Client: The target is a lipocalin-like domain-containing protein from Chryseobacterium.

Target sequence: MKKIFLSLALVSMAACGSDSETLDIIDPNEASIIGKWYIEKAEVYRSGSQQTQTSFSSECEKKRTHEFKTTNMTSITFAPEGNNCVQTDVVTRNYTFDKANMKFWYEEEQDYPYFITQLTQSNMVMEDRTQDVDGDGTKDIIRRFFNKTH

Starting minibinder: ETIDAAGRRFSIVREIPGYVIAREIDSADFNPYLIDVRSGRPVSASSASSRRVFRRIARRDPEVRYLLRARL

Structure prediction before any mutation:
Amino acid sequence: MKKIFLSLALVSMAACGSDSETLDIIDPNEASIIGKWYIEKAEVYRSGSQQTQTSFSSECEKKRTHEFKTTNMTSITFAPEGNNCVQTDVVTRNYTFDKANMKFWYEEEQDYPYFITQLTQSNMVMEDRTQDVDGDGTKDIIRRFFNKTH
Amino acid sequence: ETIDAAGRRFSIVREIPGYVIAREIDSADFNPYLIDVRSGRPVSASSASSRRVFRRIARRDPEVRYLLRARL
């Protein structure tokens, strides 16, 4: 449901009743990382070669979930083991979210923030700009594309 | 430059004594993995059960600490 429409039923001002007056708009698409997410795909931009590689999540990788609550995030991780996809861990980490700058970092890792470059009710794109994925001495950009599970 | 472990293929990032630091090829999980060269068992740097081992190894090597600090 889209919501640019804000209803205020304040009978005292509405001569035509409690029709929807414009008040502070509560946008249901407003940037909210709260919820349970999985990664659909990741893109890596290798700065040394200026090449981008895209990798889609396998069915097993889609079972990994990342649930953001107000101050902590819990990941449930899965990996293949033979022909099975098995749960490998449950990890909870505290984090800070700076919504004004659309970045977050785990406790004690403020120097290594993640940047949220897209956030809707059901989709999130998160960039990690701190890793050297191939060991060539240059920092690369890992862009993860999240979908909300429900 | 690649290594096979547990039926999965990895791109090697760094070799260190007893281990290989790697990232899985054709995977959307770009977290680093630590692969024990004797057992061939890959363990994700994001795993809570392995963070104590990762921290012990990273304490002695600033480059390893850098690789393990940037996680999902």

Consultant: All structures and binding effects here are computed predictions, not measurements.

Client: The binder's loop residue Ser47 hydrogen-bonds to target Asp89. Is Ser47Leu a good or bad idea for binding?

Consultant: A good idea: predicted affinity rises, making this candidate our reference, the design to build on. Leu47 rests against target Asp89 and Val91, and nonpolar contact with the valine probably outweighs the lost hydrogen bond.

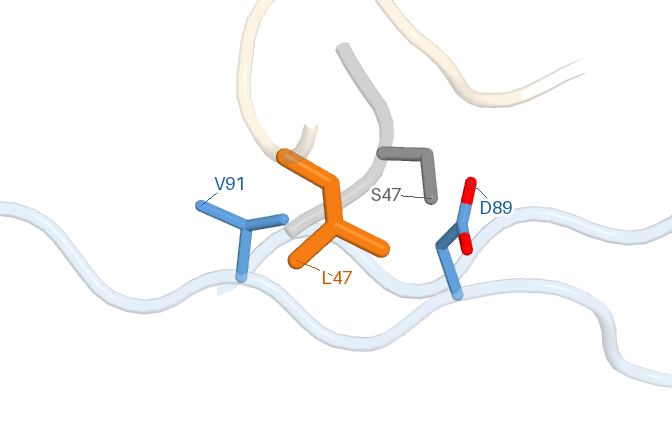
Ser47Leu beside target Asp89 and Val91, with the old side chain gray, the new one orange and target residues blue. The close-ups each come from a single predicted structure, whose polar contacts are dashed; the description keeps to bonds found in a majority of the models.

Client: Loop residue Arg71 forms a salt bridge with target Asp128 and touches Gln131. Could Arg71Gly weaken the interaction?

Consultant: Yes, it is predicted to, so the reference stays. Gly71 makes backbone hydrogen bonds to target Tyr106 and Tyr114, but in this setting they apparently cannot make up for the arginine's contacts.

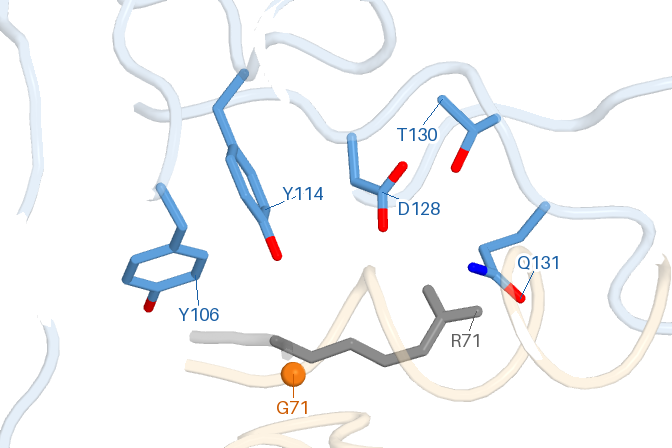
Arg71Gly with target Tyr106, Tyr114, Asp128 and Gln131.

Client: Ser46 contacts target Val91 and Arg93, while terminal Leu72 nestles among target His66, Met73, Tyr106, Tyr114, Met126 and Phe146. If the reference acquires Ser46Ala/Leu72Pro, which way does binding move?

Consultant: Sharply downward, in the prediction. Ala46 loses the backbone bond to target Arg93, and Pro72 those to both target tyrosines. Proline has no backbone NH to donate, which may matter, though this candidate cannot separate the replacements.

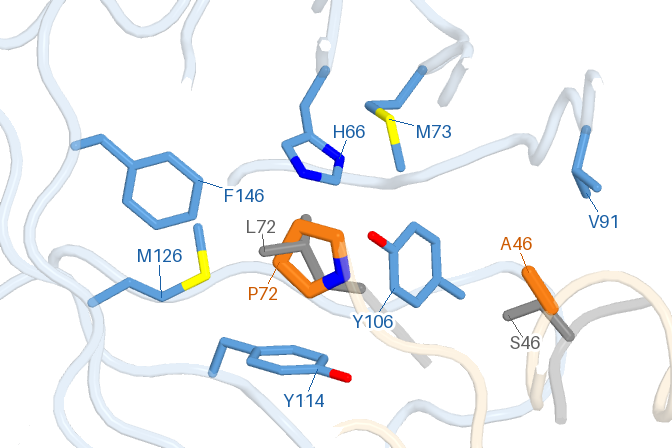
Ser46Ala/Leu72Pro with target Val91, Tyr106, Tyr114 and Phe146.

Client: Strand residue Arg23 hydrogen-bonds to target Gln131 and touches Val133, and Arg71 pairs with target Asp128. What does Arg23Tyr/Arg71Glu do to affinity?

Consultant: It greatly reduces predicted affinity. Tyr23 keeps both contacts, but the binder shifts and Glu71 only grazes the target. Reversing the charge beside target Asp128 is a plausible cause.

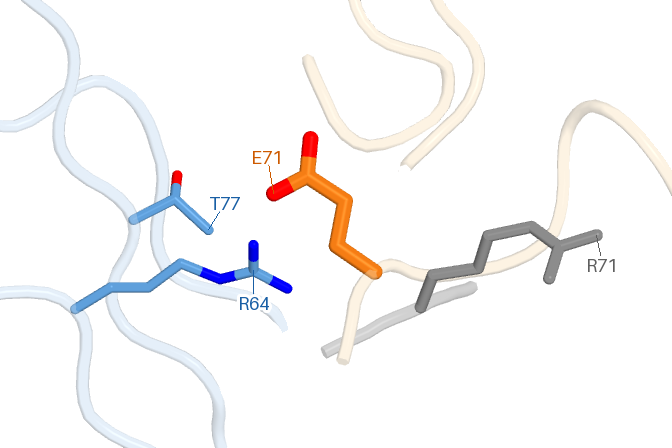
Arg71Glu near target Arg64 and Thr77, with the old binder laid onto the new pose.

Client: Strand residue Arg8 lies against target Ala79 and Pro80, and loop residue Arg69 engages target Glu109, Tyr112 and Thr130. Does Arg8Lys/Arg69Lys improve recognition?

Consultant: No, modelled recognition is far worse. The binder shifts, Lys8 has no lasting contact, and Lys69 keeps only Glu109 of its former target partners. Charge is conserved, so arginine's reach and flat, hydrogen-bonding tip may matter at either position.

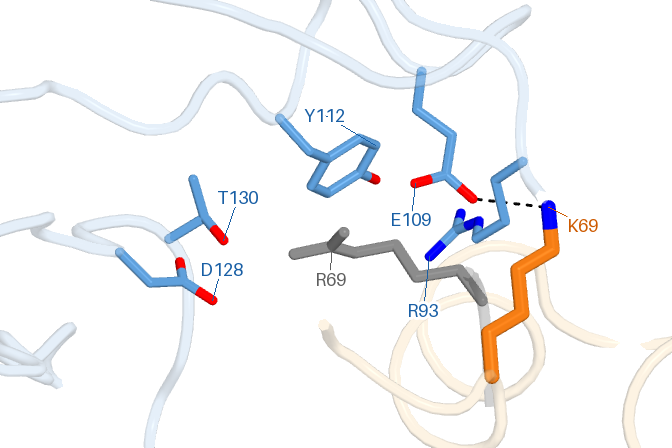
Arg69Lys with target Arg93, Glu109, Tyr112 and Thr130.

Client: Leu72 fills that largely aromatic pocket, its backbone bonded to target Tyr106 and Tyr114. Does Leu72Pro alone strengthen the binder's hold?

Consultant: No, computed binding is much weaker. Pro72 touches only target Phe146. With its present neighbors, the rigid ring probably cannot settle into the pocket.

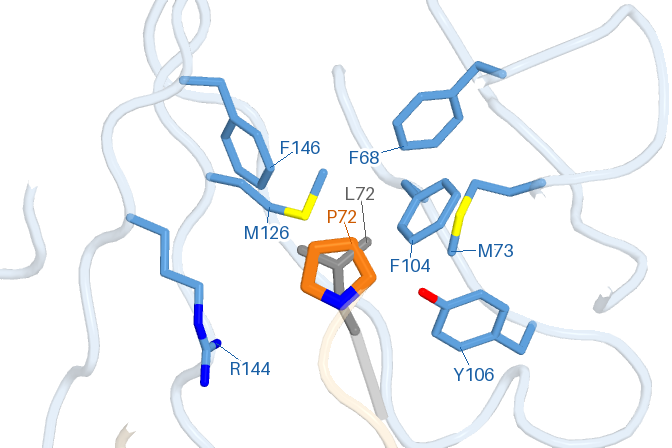
Leu72Pro with target Met73, Tyr106, Met126 and Phe146.

Client: Take Arg23 again, bonded to target Gln131, and Leu72 in its pocket. Is Arg23Met/Leu72Val a good or bad idea?

Consultant: A bad idea, as predicted binding drops steeply. Met23 still touches target Val133 but loses the hydrogen bond, and the shorter Val72 misses target Met73, Tyr114 and Met126. Either loss could contribute.

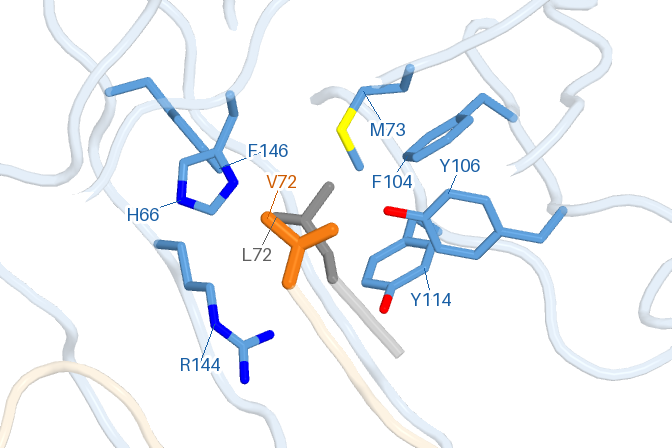
Leu72Val with target His66, Tyr106, Tyr114 and Phe146.

Client: Loop residue Asn31 hydrogen-bonds to target Gln131 and Arg144, while helical Ser49 just brushes target Arg93. Could Asn31Met/Ser49Phe weaken the interaction?

Consultant: Yes, it is expected to weaken it greatly. Neither new side chain finds a steady partner, so the binder seems to surrender polar bonds for little in return.

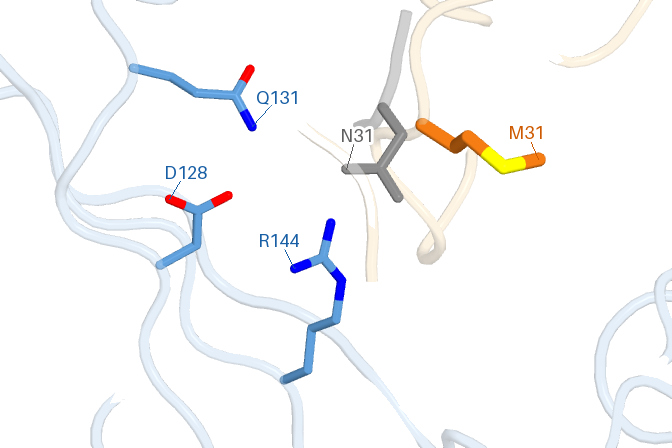
Asn31Met with target Asp128, Gln131 and Arg144.

Client: Loop residue Phe30 covers target Ala42, Val44, Gln53, Ser55 and Ile142. Leu67 has no stable contact, Arg71 pairs with target Asp128, and Leu72 occupies the pocket. Where would Phe30Val/Leu67Val/Arg71Gly/Leu72Pro move binding?

Consultant: Upward, by prediction, and this becomes the reference. In a shifted pose, Val30 meets target Ile142 and Arg144, and Val67 meets target Asp132. Pro72 sits among target His66, Tyr106, Tyr114, Met126 and Phe146, its backbone bonded to Arg144. Arg71Gly and Leu72Pro are each unfavorable alone, so context matters. Flexible glycine may let the proline seat itself, but no single replacement can take the credit.

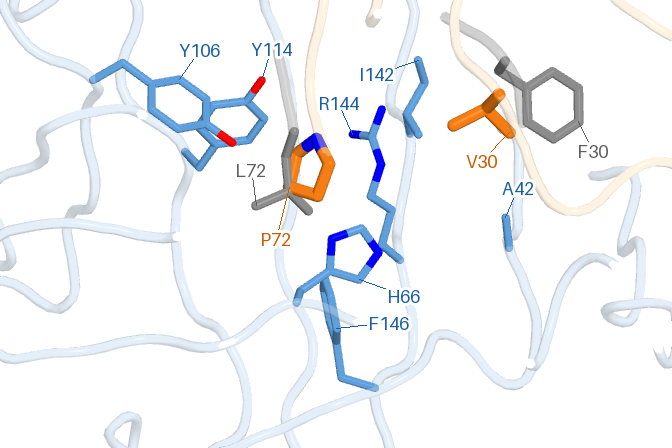
Leu72Pro and Phe30Val with target His66, Tyr114, Ile142, Arg144 and Phe146.

Client: Now Arg8 touches target Pro80, Asp29 pairs with target Arg64, Ala48 contacts target Asp89 and Val91, and Arg69 bridges target Glu109 and Asp128. What does Arg8Ser/Asp29Leu/Ala48Leu/Arg69Trp do to affinity?

Consultant: It severely reduces expected affinity. No reliable bound arrangement emerges, so the new contacts are unknown, and blaming lost salt bridges is only a guess.

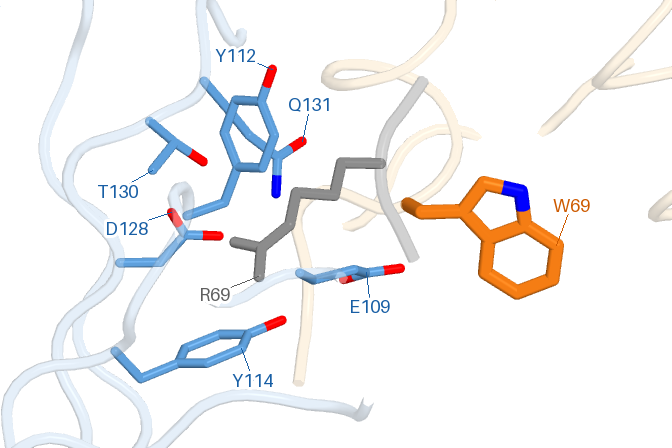
Arg69Trp laid onto the earlier pose, near target Glu109, Tyr112 and Asp128.

Client: Strand residue Arg14 has no steady partner, and helical Ala48 touches target Val91 and bonds through its backbone to Asp89. Does Arg14Lys/Ala48Thr improve recognition?

Consultant: No, predicted recognition is about the same, and the reference stays. Lys14 remains unengaged. Thr48 adds a hydrogen bond to target Asp89 but leaves Val91, perhaps an even trade.

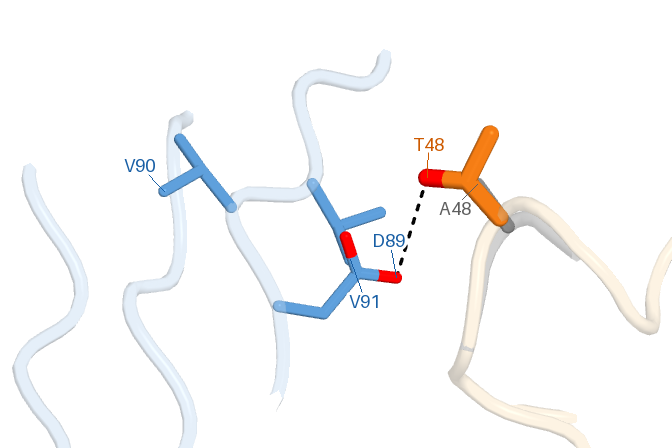
Ala48Thr with target Asp89, Val90 and Val91.

Client: Pro72 sits in the aromatic pocket, bonded to target Arg144. Does Pro72Gln strengthen the hold?

Consultant: No, modelled binding becomes far weaker. The binder shifts, and Gln72 makes only a backbone bond to target His66. A flexible polar side chain seems a poor substitute for compact nonpolar packing.

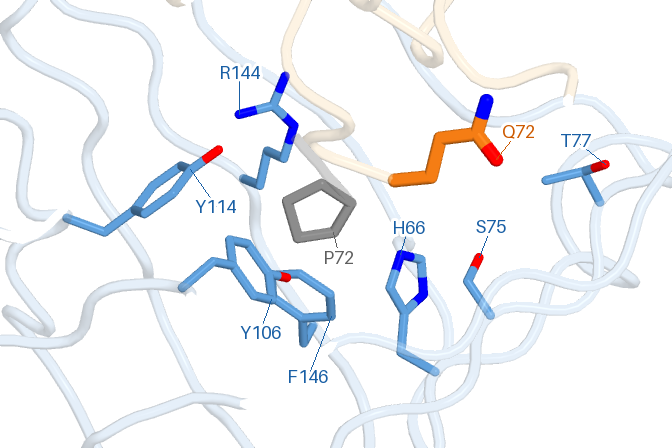
Pro72Gln with target His66, Tyr106, Tyr114, Arg144 and Phe146.

Client: In the tail, Ala70's backbone bonds to target Arg93, and Gly71 hardly meets the target. Is Ala70Asp/Gly71Trp a good or bad idea?

Consultant: A bad one: predicted binding falls a long way. Yet Asp70 gains a salt bridge to target Arg93, and Trp71 contacts target Ile39, His66 and Arg144. Those gains don't explain the result, though Arg69's lost bridge to target Glu109 suggests a distorted tail.

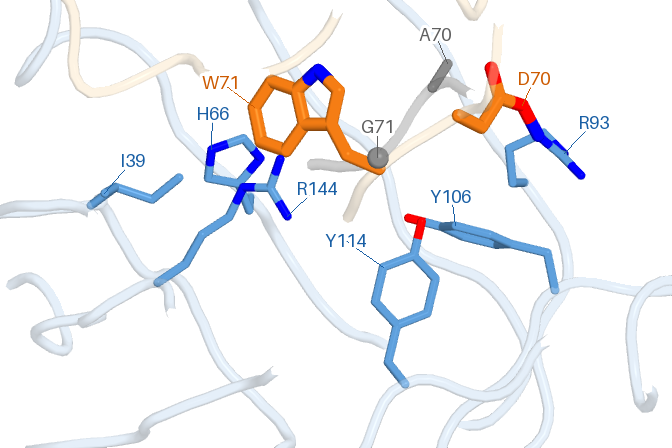
Ala70Asp/Gly71Trp with target Ile39, His66, Arg93 and Arg144.

Client: Strand residue Glu24 lies near the similarly charged target Glu61. Loop residue Tyr66 touches target Lys139 and shares a backbone bond with Asp132. Could Glu24Leu/Tyr66Asp weaken the interaction?

Consultant: Unlikely; it is predicted to strengthen it, and this becomes the reference. Asp66 keeps the backbone bond and forms a salt bridge with target Lys139, while Leu24 makes no lasting contact. Removing a repulsion and adding an attraction may both help.

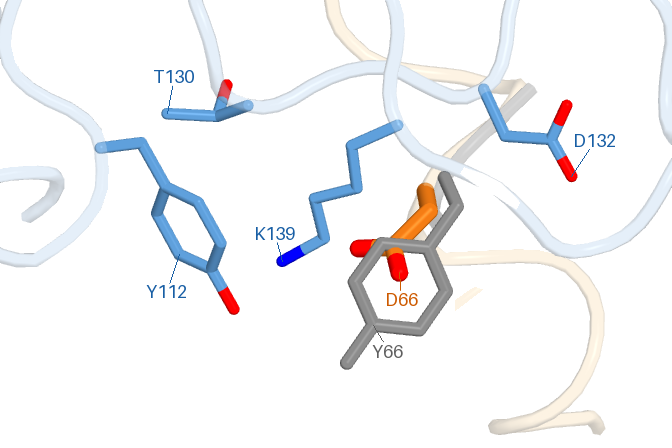
Tyr66Asp with target Asp132 and Lys139.

Client: Loop residue Ala6 has no stable contact, and Ala48 still meets target Asp89 and Val91. If the reference acquires Ala6Ser/Ala48Thr, where does binding go?

Consultant: Probably nowhere; the prediction is flat, so neither is kept. Ser6 finds no partner, and Thr48 again exchanges contact with target Val91 for a bond to Asp89, apparently without net gain.

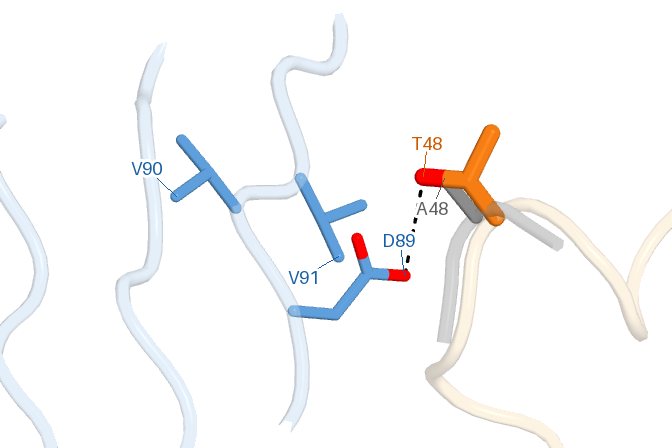
Ala48Thr beside target Asp89 and Val91.

Client: Loop residue Ala28 rests on target Lys41 and Ser57, and helical Arg51 sits near the positive target Arg93. What does Ala28Gly/Arg51Asn do to affinity?

Consultant: It reduces computed affinity. Gly28 bonds through its backbone to target Glu61, and Asn51 has no steady contact. Losing alanine's methyl group and loosening the loop may cost more than relieving the repulsion saves.

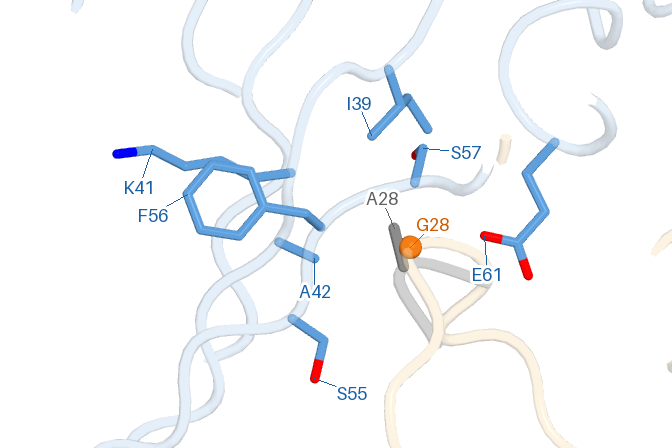
Ala28Gly with target Lys41, Ser57 and Glu61.

Client: Arg8 touches target Pro80, and Asn31 hydrogen-bonds to target Arg144. Does Arg8His/Asn31Arg improve recognition?

Consultant: No, predicted recognition worsens greatly, with no trustworthy pose to read contacts from. An arginine beside target Arg144 could be repelled, but that is speculation.

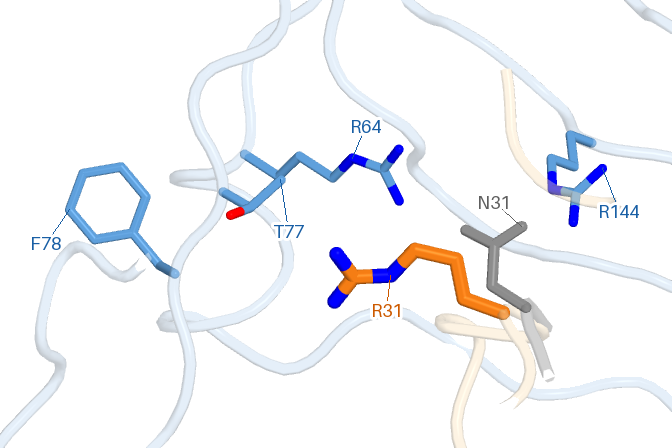
Asn31Arg with target Arg64, Thr77, Phe78 and Arg144.

Client: With Arg8 on target Pro80 and Ala48 on target Asp89 and Val91, does Arg8Phe/Ala48Phe strengthen the hold?

Consultant: No, expected binding is much weaker. Phe8 still touches target Pro80, and Phe48 keeps the backbone bond to target Asp89 but loses Val91. The ring may be too bulky there, although the contacts hardly explain so large a drop.

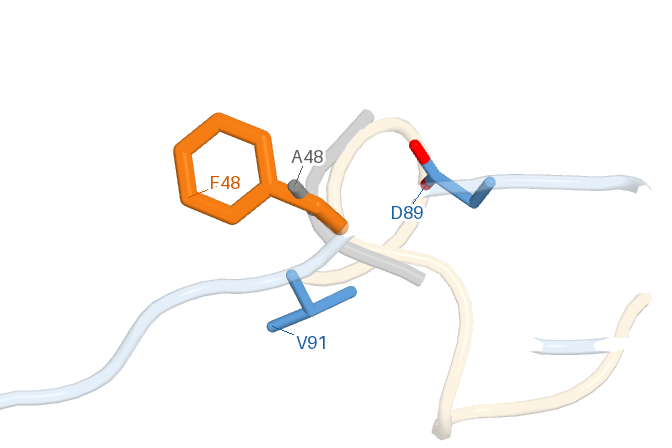
Ala48Phe with target Asp89 and Val91.

Client: Which design is best overall?

Consultant: The one carrying Glu24Leu/Phe30Val/Ser47Leu/Tyr66Asp/Leu67Val/Arg71Gly/Leu72Pro. It is predicted to bind far better than the start, with a confidently modelled interface.

Final sequence: ETIDAAGRRFSIVREIPGYVIARLIDSADVNPYLIDVRSGRPVSASLASSRRVFRRIARRDPEVRDVLRAGP

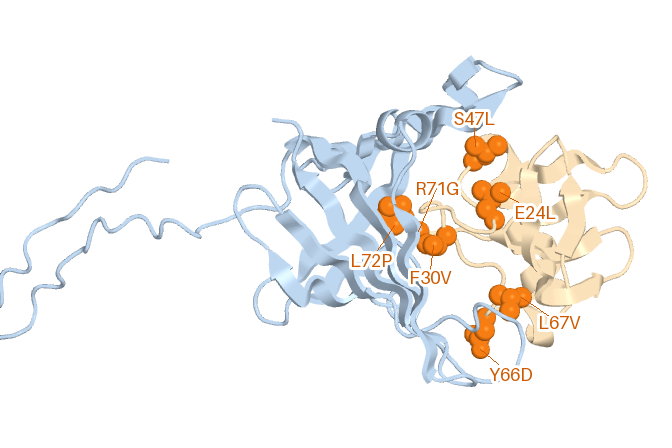
The final complex, with the target pale blue, the binder pale orange and side chains that differ from the start as orange spheres.

Client: What does this target want from a binder?

Consultant: The predictions favor a nonpolar residue at binder position 72, seated among target His66, Tyr106, Tyr114, Met126 and Phe146. Leucine suits the earlier pose, while proline succeeds only in the combination that includes Gly71. Nearby, they favor Arg69 against target Tyr112 and Thr130, and Asp66 facing target Lys139, introduced together with an uncharged residue at 24.

Elsewhere they favor leucine at 47 and a small residue at 48, beside target Asp89 and Val91. In the central loop, they favor keeping Ala28 on target Lys41, Asp29 paired with target Arg64, Val30 on target Ile142 and Asn31 bonded to target Arg144. Every candidate replacing Arg8 or Arg23 fares far worse, though always with other replacements present.

They argue against glutamine at 72 and, less certainly because the replacements come in groups, against bulky rings at 48 or 71, an acid at 71, and trading established polar contacts for hydrophobic groups that find no partner.